Target, flagellar protein FliT from Pseudomonadota: MNQIFANLNKLENQMQAAFSNQSWDEVEGVDDSINQYCRELMSLVDRGQVDEADAKQAMDNVMALYRSLIELLKSRKDQAGSQLKRLQSEKEAIRQYSRSTFCK
Starting binder, an antibody Fv with its VH and VL chains: VH: EVQLQQSGTVLARPGTSVKMSCKASGYTFTYFKMHWVKQRPGQGLEWIGSIDPGDGETNYKQKFKGKAKLTAVTSASTAYMEVNSLTNEDSAVYYCTRQAGQGVPGYWGQGTLVTVSA VL: DIQMTQTTSSLSASLGDRVTIGCRASQDIIIFLNWYQQKPDGAVRLLIYYADRLQSGVPSRFSGSGSGTHFSLTISNLEQEDIGTYFCHQSFSLPTTFGSGTKLEIK

The predicted pose of the binder on its target:
């Protein structure tokens, strides 16, 4: 029980560091871990094994962090979006060429 | 309601130590880090360090390593800070503050005034 | 260490005014900027965290904005109870650091 609050705090710090370093693979892994711990925390609340106000604060902290980081990521995604679309278009053209040429 | 009750004013001589307390109520003491903040008269706020009362892990601003010692007694829901080798530079109000989000002081005690004089 | 700069050290305003207090970080801190109020009696409370999130129990006339290196706190409809000193604070990296403060007085 003490472990879940401490682990969430550490994961939030890891998320901040991942954003600072633009380590997007790490962001995904940390997100998966935070989600797992939040669901475990909800289970503990339902069983009456943690204080609801403490659990609410911890989950509110996660949600506030995520809302702010998602808004920042949307801004950066808009700048990078045209480059991604170009690369995806070229990959699709190559894939279509492969299909028409080699699957006869 | 989260409440942090700090120990009273200390008058100390140079070269001695002071240990101040911060008694927590209204939440589960071991679930949230406790931070300590220094404010010299007429000055701004300076972070000293933090303690996780769940596992005893501490973090200190470099200038306070070896100068301040943070401890916690979970059975008493009380955090402590000891400041050693007191000088006039240590005359300040010291706040304990319970963390809200990672690294974010959220709920503050009333402060403990320490005055160091010969 | 990350330096937090509040160039305005004191500010006078009238009841009902809208005031804005600025804060600048010495490096990109993304959204990890928090605002504190210290009352004249020394009491300190968290107002805003993560740049723009209002802490529970804080009146909605307080708001925050900014990201990266430039942030501001806005107090709309200034009330007598709002006198005090306002500090920005970064929680991006250790050691966490505070700005020097902006003292708000009411004329």
């Amino acid at each position: 029980m003490n472990q879940i609050f401490a682990n969430l705090n550490k994961l939030e710090n890891q998320m901040q560091a991942a954003f600072s370093n633009q380590s997007w693979d790490e962001v995904e892994g940390v997100d998966d871990s935070i989600n797992q711990y939040c669901r475990e925390l909800m289970s503990l609340v339902d069983r009456g094994q943690v204080d609801e106000a403490d659990a609410k604060q911890a989950m509110d902290n996660v949600m506030a962090l995520y809302r702010s980081l998602i808004e920042l990521l949307k801004s950066r995604k808009d700048q990078a979006g045209s480059q991604l679309k170009r690369l995806q278009s070229e990959k699709e053209a190559i894939r279509q060429y492969s299909r028409s040429t080699f699957c006869k | 309601e989260v409440q942090l009750q700090q120990s009273g004013t200390v008058l100390a001589r140079p070269g001695t130590s002071v240990k101040m307390s911060c008694k927590a109520s209204g939440y589960t003491f071991t679930y949230f880090k406790m931070h300590w903040v220094k404010q010299r008269p007429g000055q701004g706020l300076e972070w000293i360090g933090s303690i996780d009362p769940g596992d005893g892990e501490t973090n200190y601003k470099q200038k306070f390593k070896g100068k301040a010692k943070l401890t916690a007694v979970t059975s008493a829901s009380t955090a402590y800070m000891e400041v050693n080798s007191l000088t006039n530079e240590d005359s300040a109000v010291y706040y304990c503050t319970r963390q809200a989000g990672q690294g974010v002081p959220g709920y503050w005690g009333q402060g403990t005034l320490v005055t160091v004089s010969a | 260490d990350i330096q937090m700069t509040q160039t305005t050290s004191s500010l006078s305003a009238s009841l009902g005014d809208r005031v804005t207090i600025g804060c600048r970080a010495s490096q990109d801190i993304i959204i990890f900027l928090n605002w504190y109020q210290q009352k004249p009696d020394g009491a300190v409370r968290l107002l805003i965290y993560y740049a723009d999130r209002l802490q529970s129990g804080v009146p909605s006339r307080f708001s925050g904005s900014g990201s990266g290196t430039h942030f501001s706190l806005t107090i709309s409809n200034l009330e007598q109870e709002d006198i005090g000193t306002y500090f920005c604070h970064q929680s991006f990296s250790l050691p966490t650091t505070f700005g020097s403060g902006t003292k708000l007085e009411i004329k």

FliT is known as a chaperone in the assembly of the bacterial flagellum, and the sequence here may be one domain of it. Residues are numbered sequentially along each chain as shown, not by an antibody scheme. No laboratory measurement enters this account: the structures and the effects on binding are all computational predictions.

The site is mostly helical. Greasy residues (Phe5, Phe19, Ala64, Leu65, Leu69, Leu72) are interspersed with polar ones (Asn9, Asn13, Gln16, Gln57, Asn61, Ser68), acids (Glu12, Asp54, Glu71) and two arginines (Arg67, Arg76). In the starting model, VH covers the part around Phe5, Asp54 and Gln57, while VL lies over Gln16, Ala64, Leu65 and Ser68. Each candidate below is compared with the reference, meaning the best design so far.

The first candidate carries two VL substitutions: serine in place of Phe32 in CDR-L1, and asparagine in place of Arg53 in CDR-L2. Phe32 packs against target Gln16, Leu65 and Leu69. Arg53 rests on Ala64 and Arg67, two positive charges close together. The pair is predicted to stabilize the complex, and it becomes the reference. Ser32 hydrogen-bonds to Gln16, and Asn53 bonds to the backbone of Ala64 and to Arg67 and Ser68. Relief of the charge clash at Arg67 may contribute, though the two changes can't be separated.

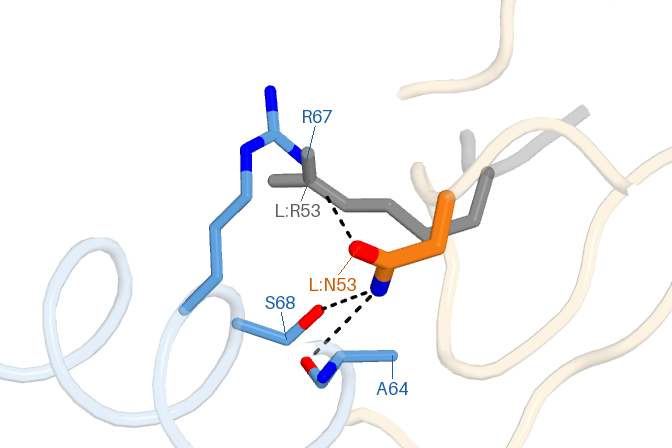
VL Arg53 (gray) and its replacement Asn53 (orange), with target residues Ala64, Arg67 and Ser68 in blue. Only one of the repeated predictions is pictured each time, with dashes for its possible hydrogen bonds; the discussion ignores those that don't recur across predictions.

Next comes alanine in place of VL Tyr50, in CDR-L2. In the reference this tyrosine hydrogen-bonds to target Glu12, packs on Ala64 and Leu65, and bonds to Ser68 through its backbone. The candidate ranks far lower, so Tyr50 stays. The model finds no dependable placement for the variant. Alanine has neither the aromatic ring nor the hydroxyl group, which probably accounts for much of the loss.

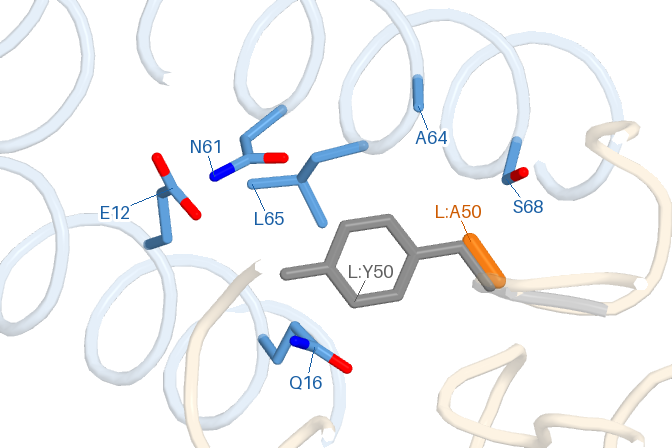
VL Ala50 in place of Tyr50, near target residues Glu12, Ala64, Leu65 and Ser68.

Two VL substitutions follow: tyrosine in place of Ser32, which hydrogen-bonds to target Gln16, and aspartate in place of Phe92 in CDR-L3, which packs on Ser20. Together they are predicted to destabilize the complex strongly, and the reference is unchanged. Neither new side chain is placed reliably. Trading a large aromatic for a charged group at position 92 is a plausible cause, but tyrosine at 32 could share the blame.

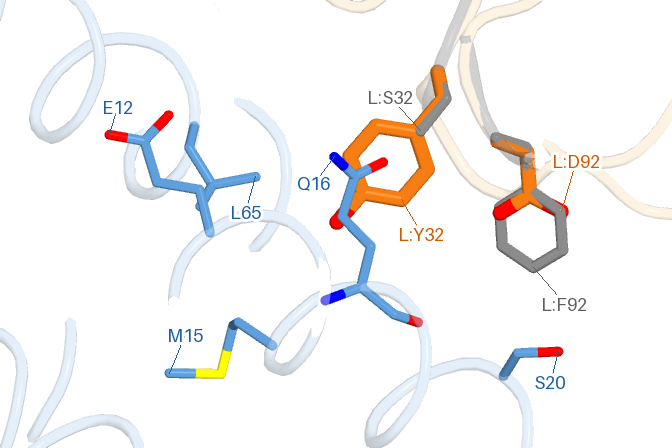
VL Tyr32 in place of Ser32 and Asp92 in place of Phe92, near target residues Gln16, Ser20 and Leu65.

On VH, histidine replaces Phe32 in CDR-H1 and glutamate replaces Asp52 in CDR-H2. Phe32 packs on target Phe5, Asp54 and Gln57; Asp52 makes only slight contact with Ala6. This candidate falls far below the reference and is dropped. His32 keeps a hydrogen bond to Asp54 but no longer packs on Phe5 or Gln57, and VH Arg98 loses its bond to Gln57. Glu52 touches the target as lightly as Asp52 did, so the lost aromatic packing is the likelier reason.

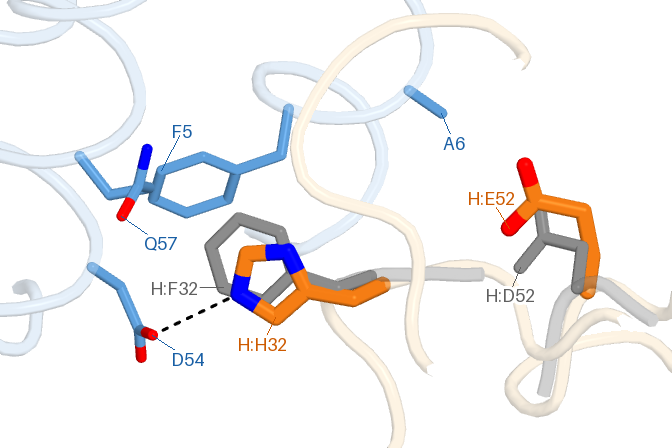
VH His32 in place of Phe32 and Glu52 in place of Asp52, near target residues Phe5, Ala6, Asp54 and Gln57.

A single VL substitution puts arginine in place of Asp28 in CDR-L1, a residue that just grazes target Arg76. The predicted effect is a large destabilization, and Asp28 is kept. The variant has no trustworthy pose. The change sets a positive charge near Arg76 where a negative one had been, so repulsion is a reasonable inference.

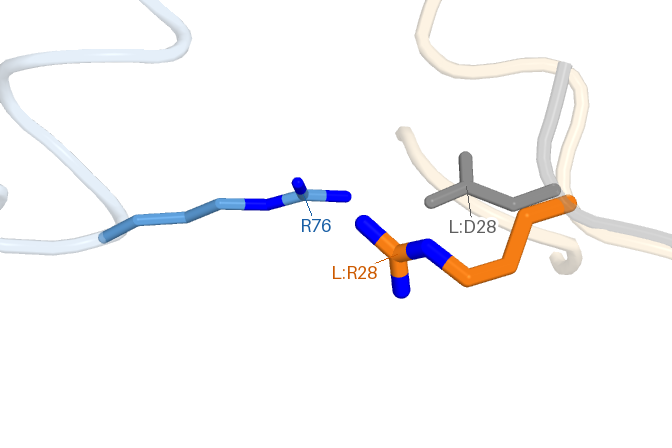
VL Arg28 in place of Asp28, near target residue Arg76.

In the next candidate, phenylalanine replaces VL Ser32 and methionine replaces VL Tyr50. The reference residues are the ones already described: Ser32 bonds to target Gln16, while Tyr50 reaches Glu12, Ala64, Leu65 and Ser68. The pair ranks far lower and is not carried forward; again the modelled placement can't be relied on. Methionine is greasy but lacks tyrosine's hydroxyl, which may matter beside Glu12, although this candidate alone can't say which substitution does the harm.

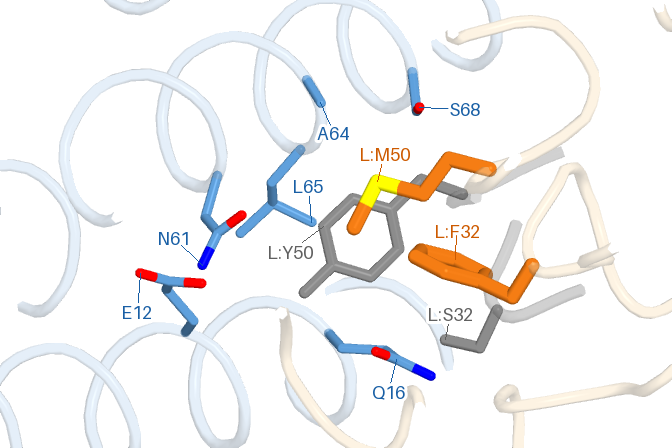
VL Phe32 in place of Ser32 and Met50 in place of Tyr50, near target residues Glu12, Gln16, Ala64, Leu65 and Ser68.

Asparagine now takes the place of VH Tyr31 in CDR-H1. The tyrosine packs on target Met1, Asn2, Phe5, Val50 and Asp54. With this one substitution the complex is predicted to be far more stable, and Asn31 joins the reference. It packs on Phe5 and hydrogen-bonds to Asp54, while VH Tyr107 loses a bond to Gln57. A small polar side chain may suit Asp54 better, but the contacts, fewer overall, don't explain so large a gain.

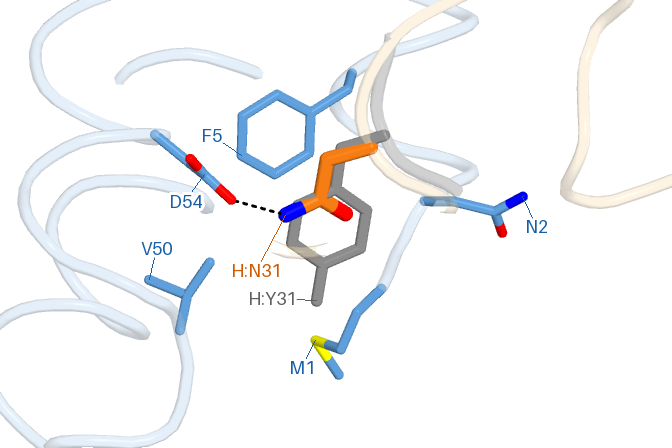
VH Asn31 in place of Tyr31, near target residues Met1, Asn2, Phe5, Val50 and Asp54.

Two VH substitutions come together: isoleucine in place of the new Asn31, with its contacts to target Phe5 and Asp54, and phenylalanine in place of Gly54 in CDR-H2, which lies lightly against Asn2. The computed ranking drops steeply, and both are discarded. No confident placement emerges for either. Isoleucine's side chain can't hydrogen-bond to Asp54, which may be part of the problem; the bulk added at position 54 may be another.

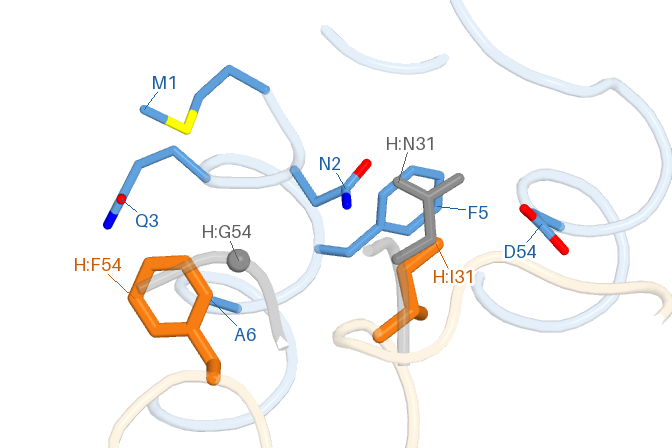
VH Ile31 in place of Asn31 and Phe54 in place of Gly54, near target residues Asn2, Phe5, Ala6 and Asp54.

Leucine replaces VH Phe32, which packs on target Phe5, Asp54 and Gln57, and asparagine replaces VH Gly54, still only brushing Asn2. This candidate, too, is predicted to be much less stable than the reference, which stands. The binder shifts on the target. Leu32 has only faint contact with Gln57 and Asn61, while Asn54 packs on Ala6. New polar contacts appear, including a salt bridge from VH Asp55 to Lys10, yet they don't seem to compensate. Losing the aromatic ring at 32 is a likely factor, not an isolated one.

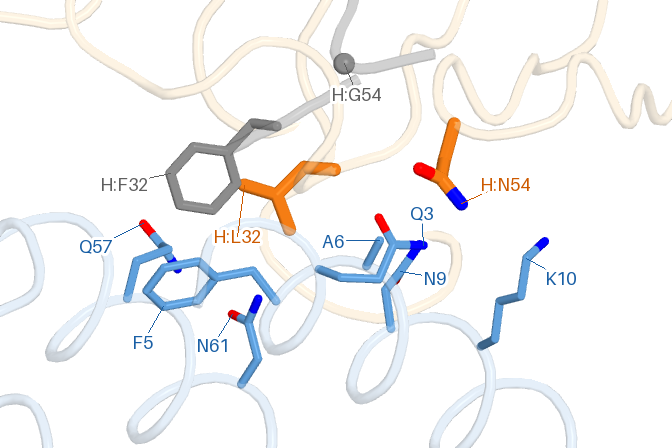
VH Leu32 in place of Phe32 and Asn54 in place of Gly54, near target residues Phe5, Ala6, Lys10, Gln57 and Asn61.

At VL position 53, tryptophan stands in for Asn53, which packs on target Ala64 and hydrogen-bonds to its backbone, to Arg67 and to Ser68. The candidate ranks lower, so asparagine remains. Trp53 spreads over Asp60, Met63, Ala64 and Arg67, but asparagine's hydrogen bonds are gone. Here, polar pairing appears to be worth more than added surface.

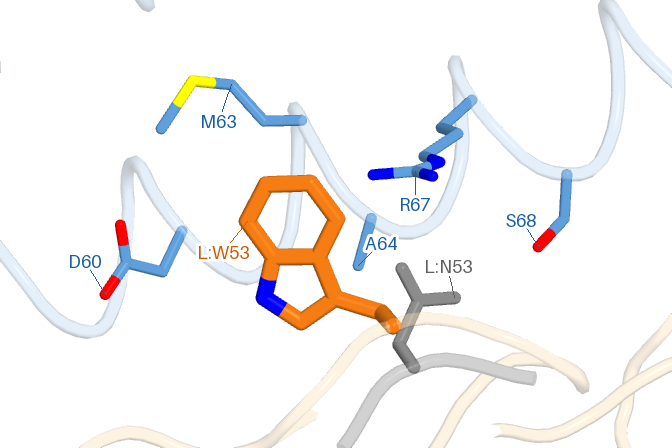
VL Trp53 in place of Asn53, near target residues Asp60, Met63, Ala64, Arg67 and Ser68.

VL Ser32, bonded to target Gln16, is replaced by phenylalanine, and VL Tyr49, a framework residue packed on Ala64, by leucine. The pair is predicted to stabilize the complex and is carried forward. Phe32 packs on Gln16 and Leu65, and Leu49 still packs on Ala64. VL Ile30 also gains packing on Phe19. Greasy side chains fit this patch of the target, though credit can't be divided between the two.

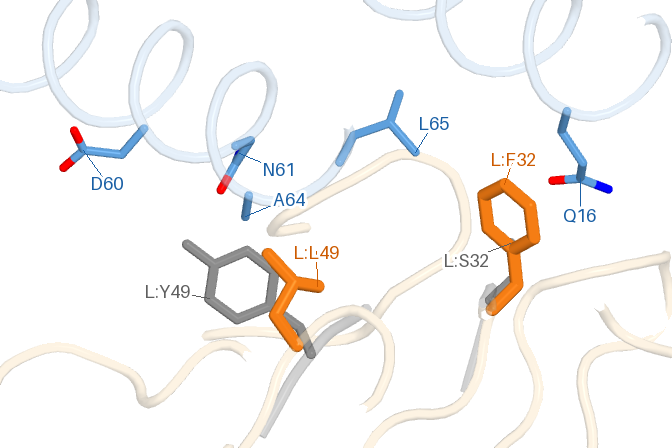
VL Phe32 in place of Ser32 and Leu49 in place of Tyr49, near target residues Gln16, Asn61, Ala64 and Leu65.

In CDR-H3, histidine replaces VH Gly101, which has marginal contact with target Glu12 and Asn61. A large predicted destabilization results, and glycine is retained. His101 does pack on and hydrogen-bond to Asn61, but Glu12 loses bonds from the backbone of VH Gln102 and from VL Tyr50. The larger side chain probably disturbs its neighbours more than its own contacts repay.

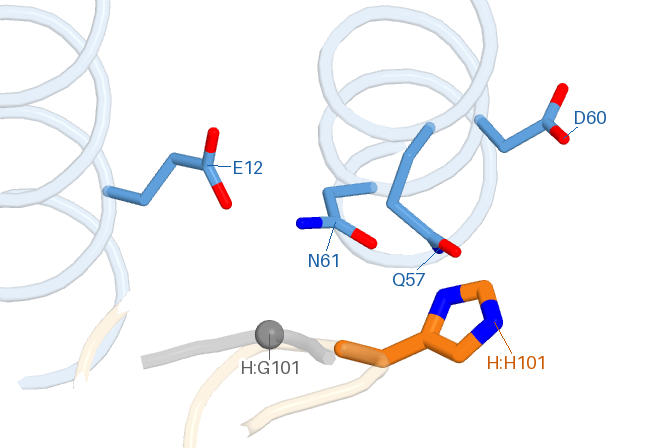
VH His101 in place of Gly101, near target residues Glu12, Gln57, Asp60 and Asn61.

Asparagine is then tried in place of VH Asp52, which in the current reference packs on target Met1 and hydrogen-bonds to its backbone. The candidate ranks about level with the reference, and the substitution is not kept. Asn52 touches Asn2 and Ala6 only weakly, while VH Gln102 picks up packing on Glu12. The charge at 52 seems to matter little.

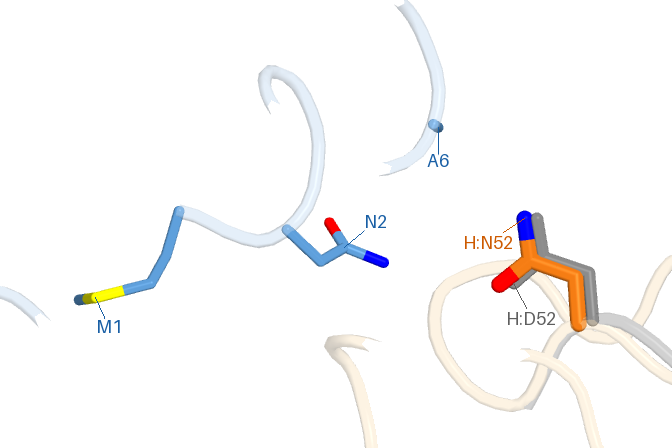
VH Asn52 in place of Asp52, near target residues Met1, Asn2 and Ala6.

Histidine in place of VH Phe32 returns, this time alone. The phenylalanine still packs on target Phe5, Asp54 and Gln57. On its own, the substitution is predicted to destabilize the complex strongly, and Phe32 stays. His32 packs on and hydrogen-bonds to Asp54 but gives up Phe5 and Gln57, and the backbone bond from VH Thr28 to Asp54 disappears. The more polar ring is presumably a poorer partner for Phe5.

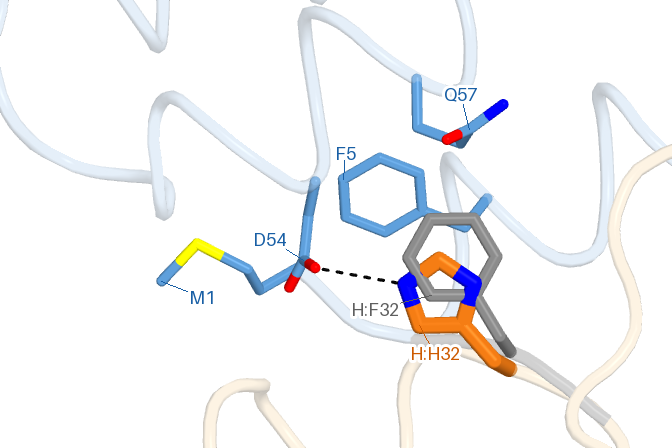
VH His32 in place of Phe32, near target residues Met1, Phe5, Asp54 and Gln57.

One more candidate pairs isoleucine in place of VH Thr28 with serine in place of VL Asp52. Thr28 hydrogen-bonds to target Asp54 through both backbone and side chain. Asp52 has a salt bridge and a backbone bond to Arg67, plus a bond to Ser68. The pair ranks higher and enters the reference. Ile28 keeps the backbone bond and packs on Asp51; Ser52 bonds to Ser68 and Glu71. Removing a negative charge near Glu71 may offset the lost salt bridge, but the two effects are not separated.

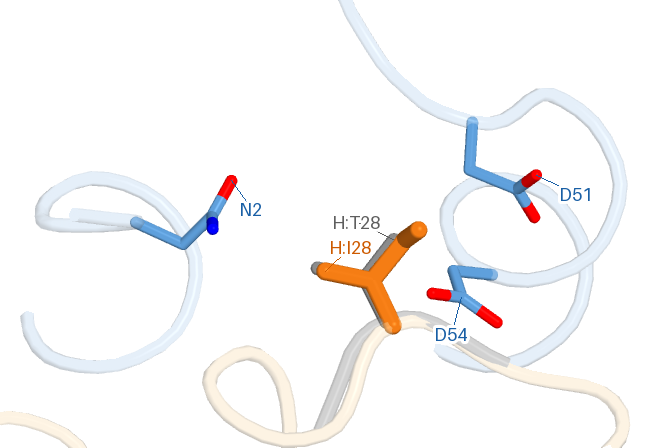
VH Ile28 in place of Thr28, near target residues Asn2, Asp51 and Asp54.

That last candidate is the best design overall, and it is predicted to bind far better than the start: VH: EVQLQQSGTVLARPGTSVKMSCKASGYIFTNFKMHWVKQRPGQGLEWIGSIDPGDGETNYKQKFKGKAKLTAVTSASTAYMEVNSLTNEDSAVYYCTRQAGQGVPGYWGQGTLVTVSA VL: DIQMTQTTSSLSASLGDRVTIGCRASQDIIIFLNWYQQKPDGAVRLLILYASNLQSGVPSRFSGSGSGTHFSLTISNLEQEDIGTYFCHQSFSLPTTFGSGTKLEIK

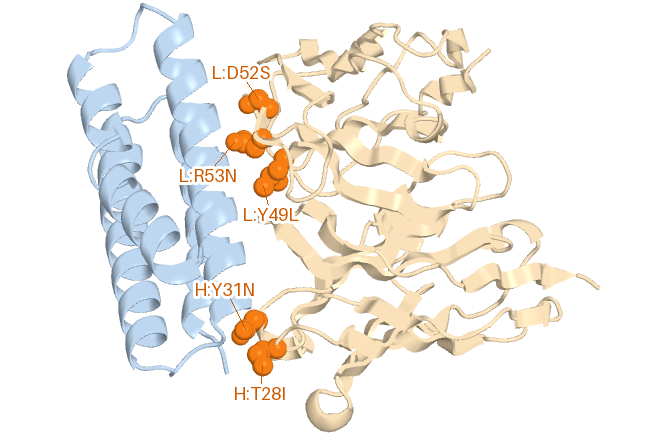
The whole final complex, with the target in pale blue, the binder in pale orange, and the side chains that differ from the start as orange spheres.

It differs from the start by Ile28 and Asn31 on VH, and by Leu49, Ser52 and Asn53 on VL; VL Phe32 went to serine and came back.

For this target, the predictions favor an aromatic anchor on each chain. VH position 32 wants phenylalanine against Phe5 and Asp54: histidine alone fails badly, and leucine does so alongside a second change. VL position 50 wants tyrosine, which combines packing on Ala64 and Leu65 with a hydrogen bond to Glu12. Alanine alone costs a great deal there, and methionine fares no better in a pair.

Around those anchors, small polar side chains do well. Asparagine at VH 31 faces Asp54 and is the clearest single gain. Asparagine at VL 53 serves Ala64, Arg67 and Ser68 better than tryptophan does. Serine at VL 52, leucine at VL 49 and isoleucine at VH 28 sit in improved designs, but each arrived with a partner, so their individual worth is open. VL 32 is also unsettled, since serine and phenylalanine each appear in designs that improved.

The predictions warn against arginine at VL 28, near Arg76, and against histidine at VH 101, where glycine leaves room for its neighbours. They also give reason for caution about filling VH 54 or putting a charge at VL 92, though those were tested only in combination. More contact is not reliably better here: what the predictions reward is the right chemistry facing each part of the helices.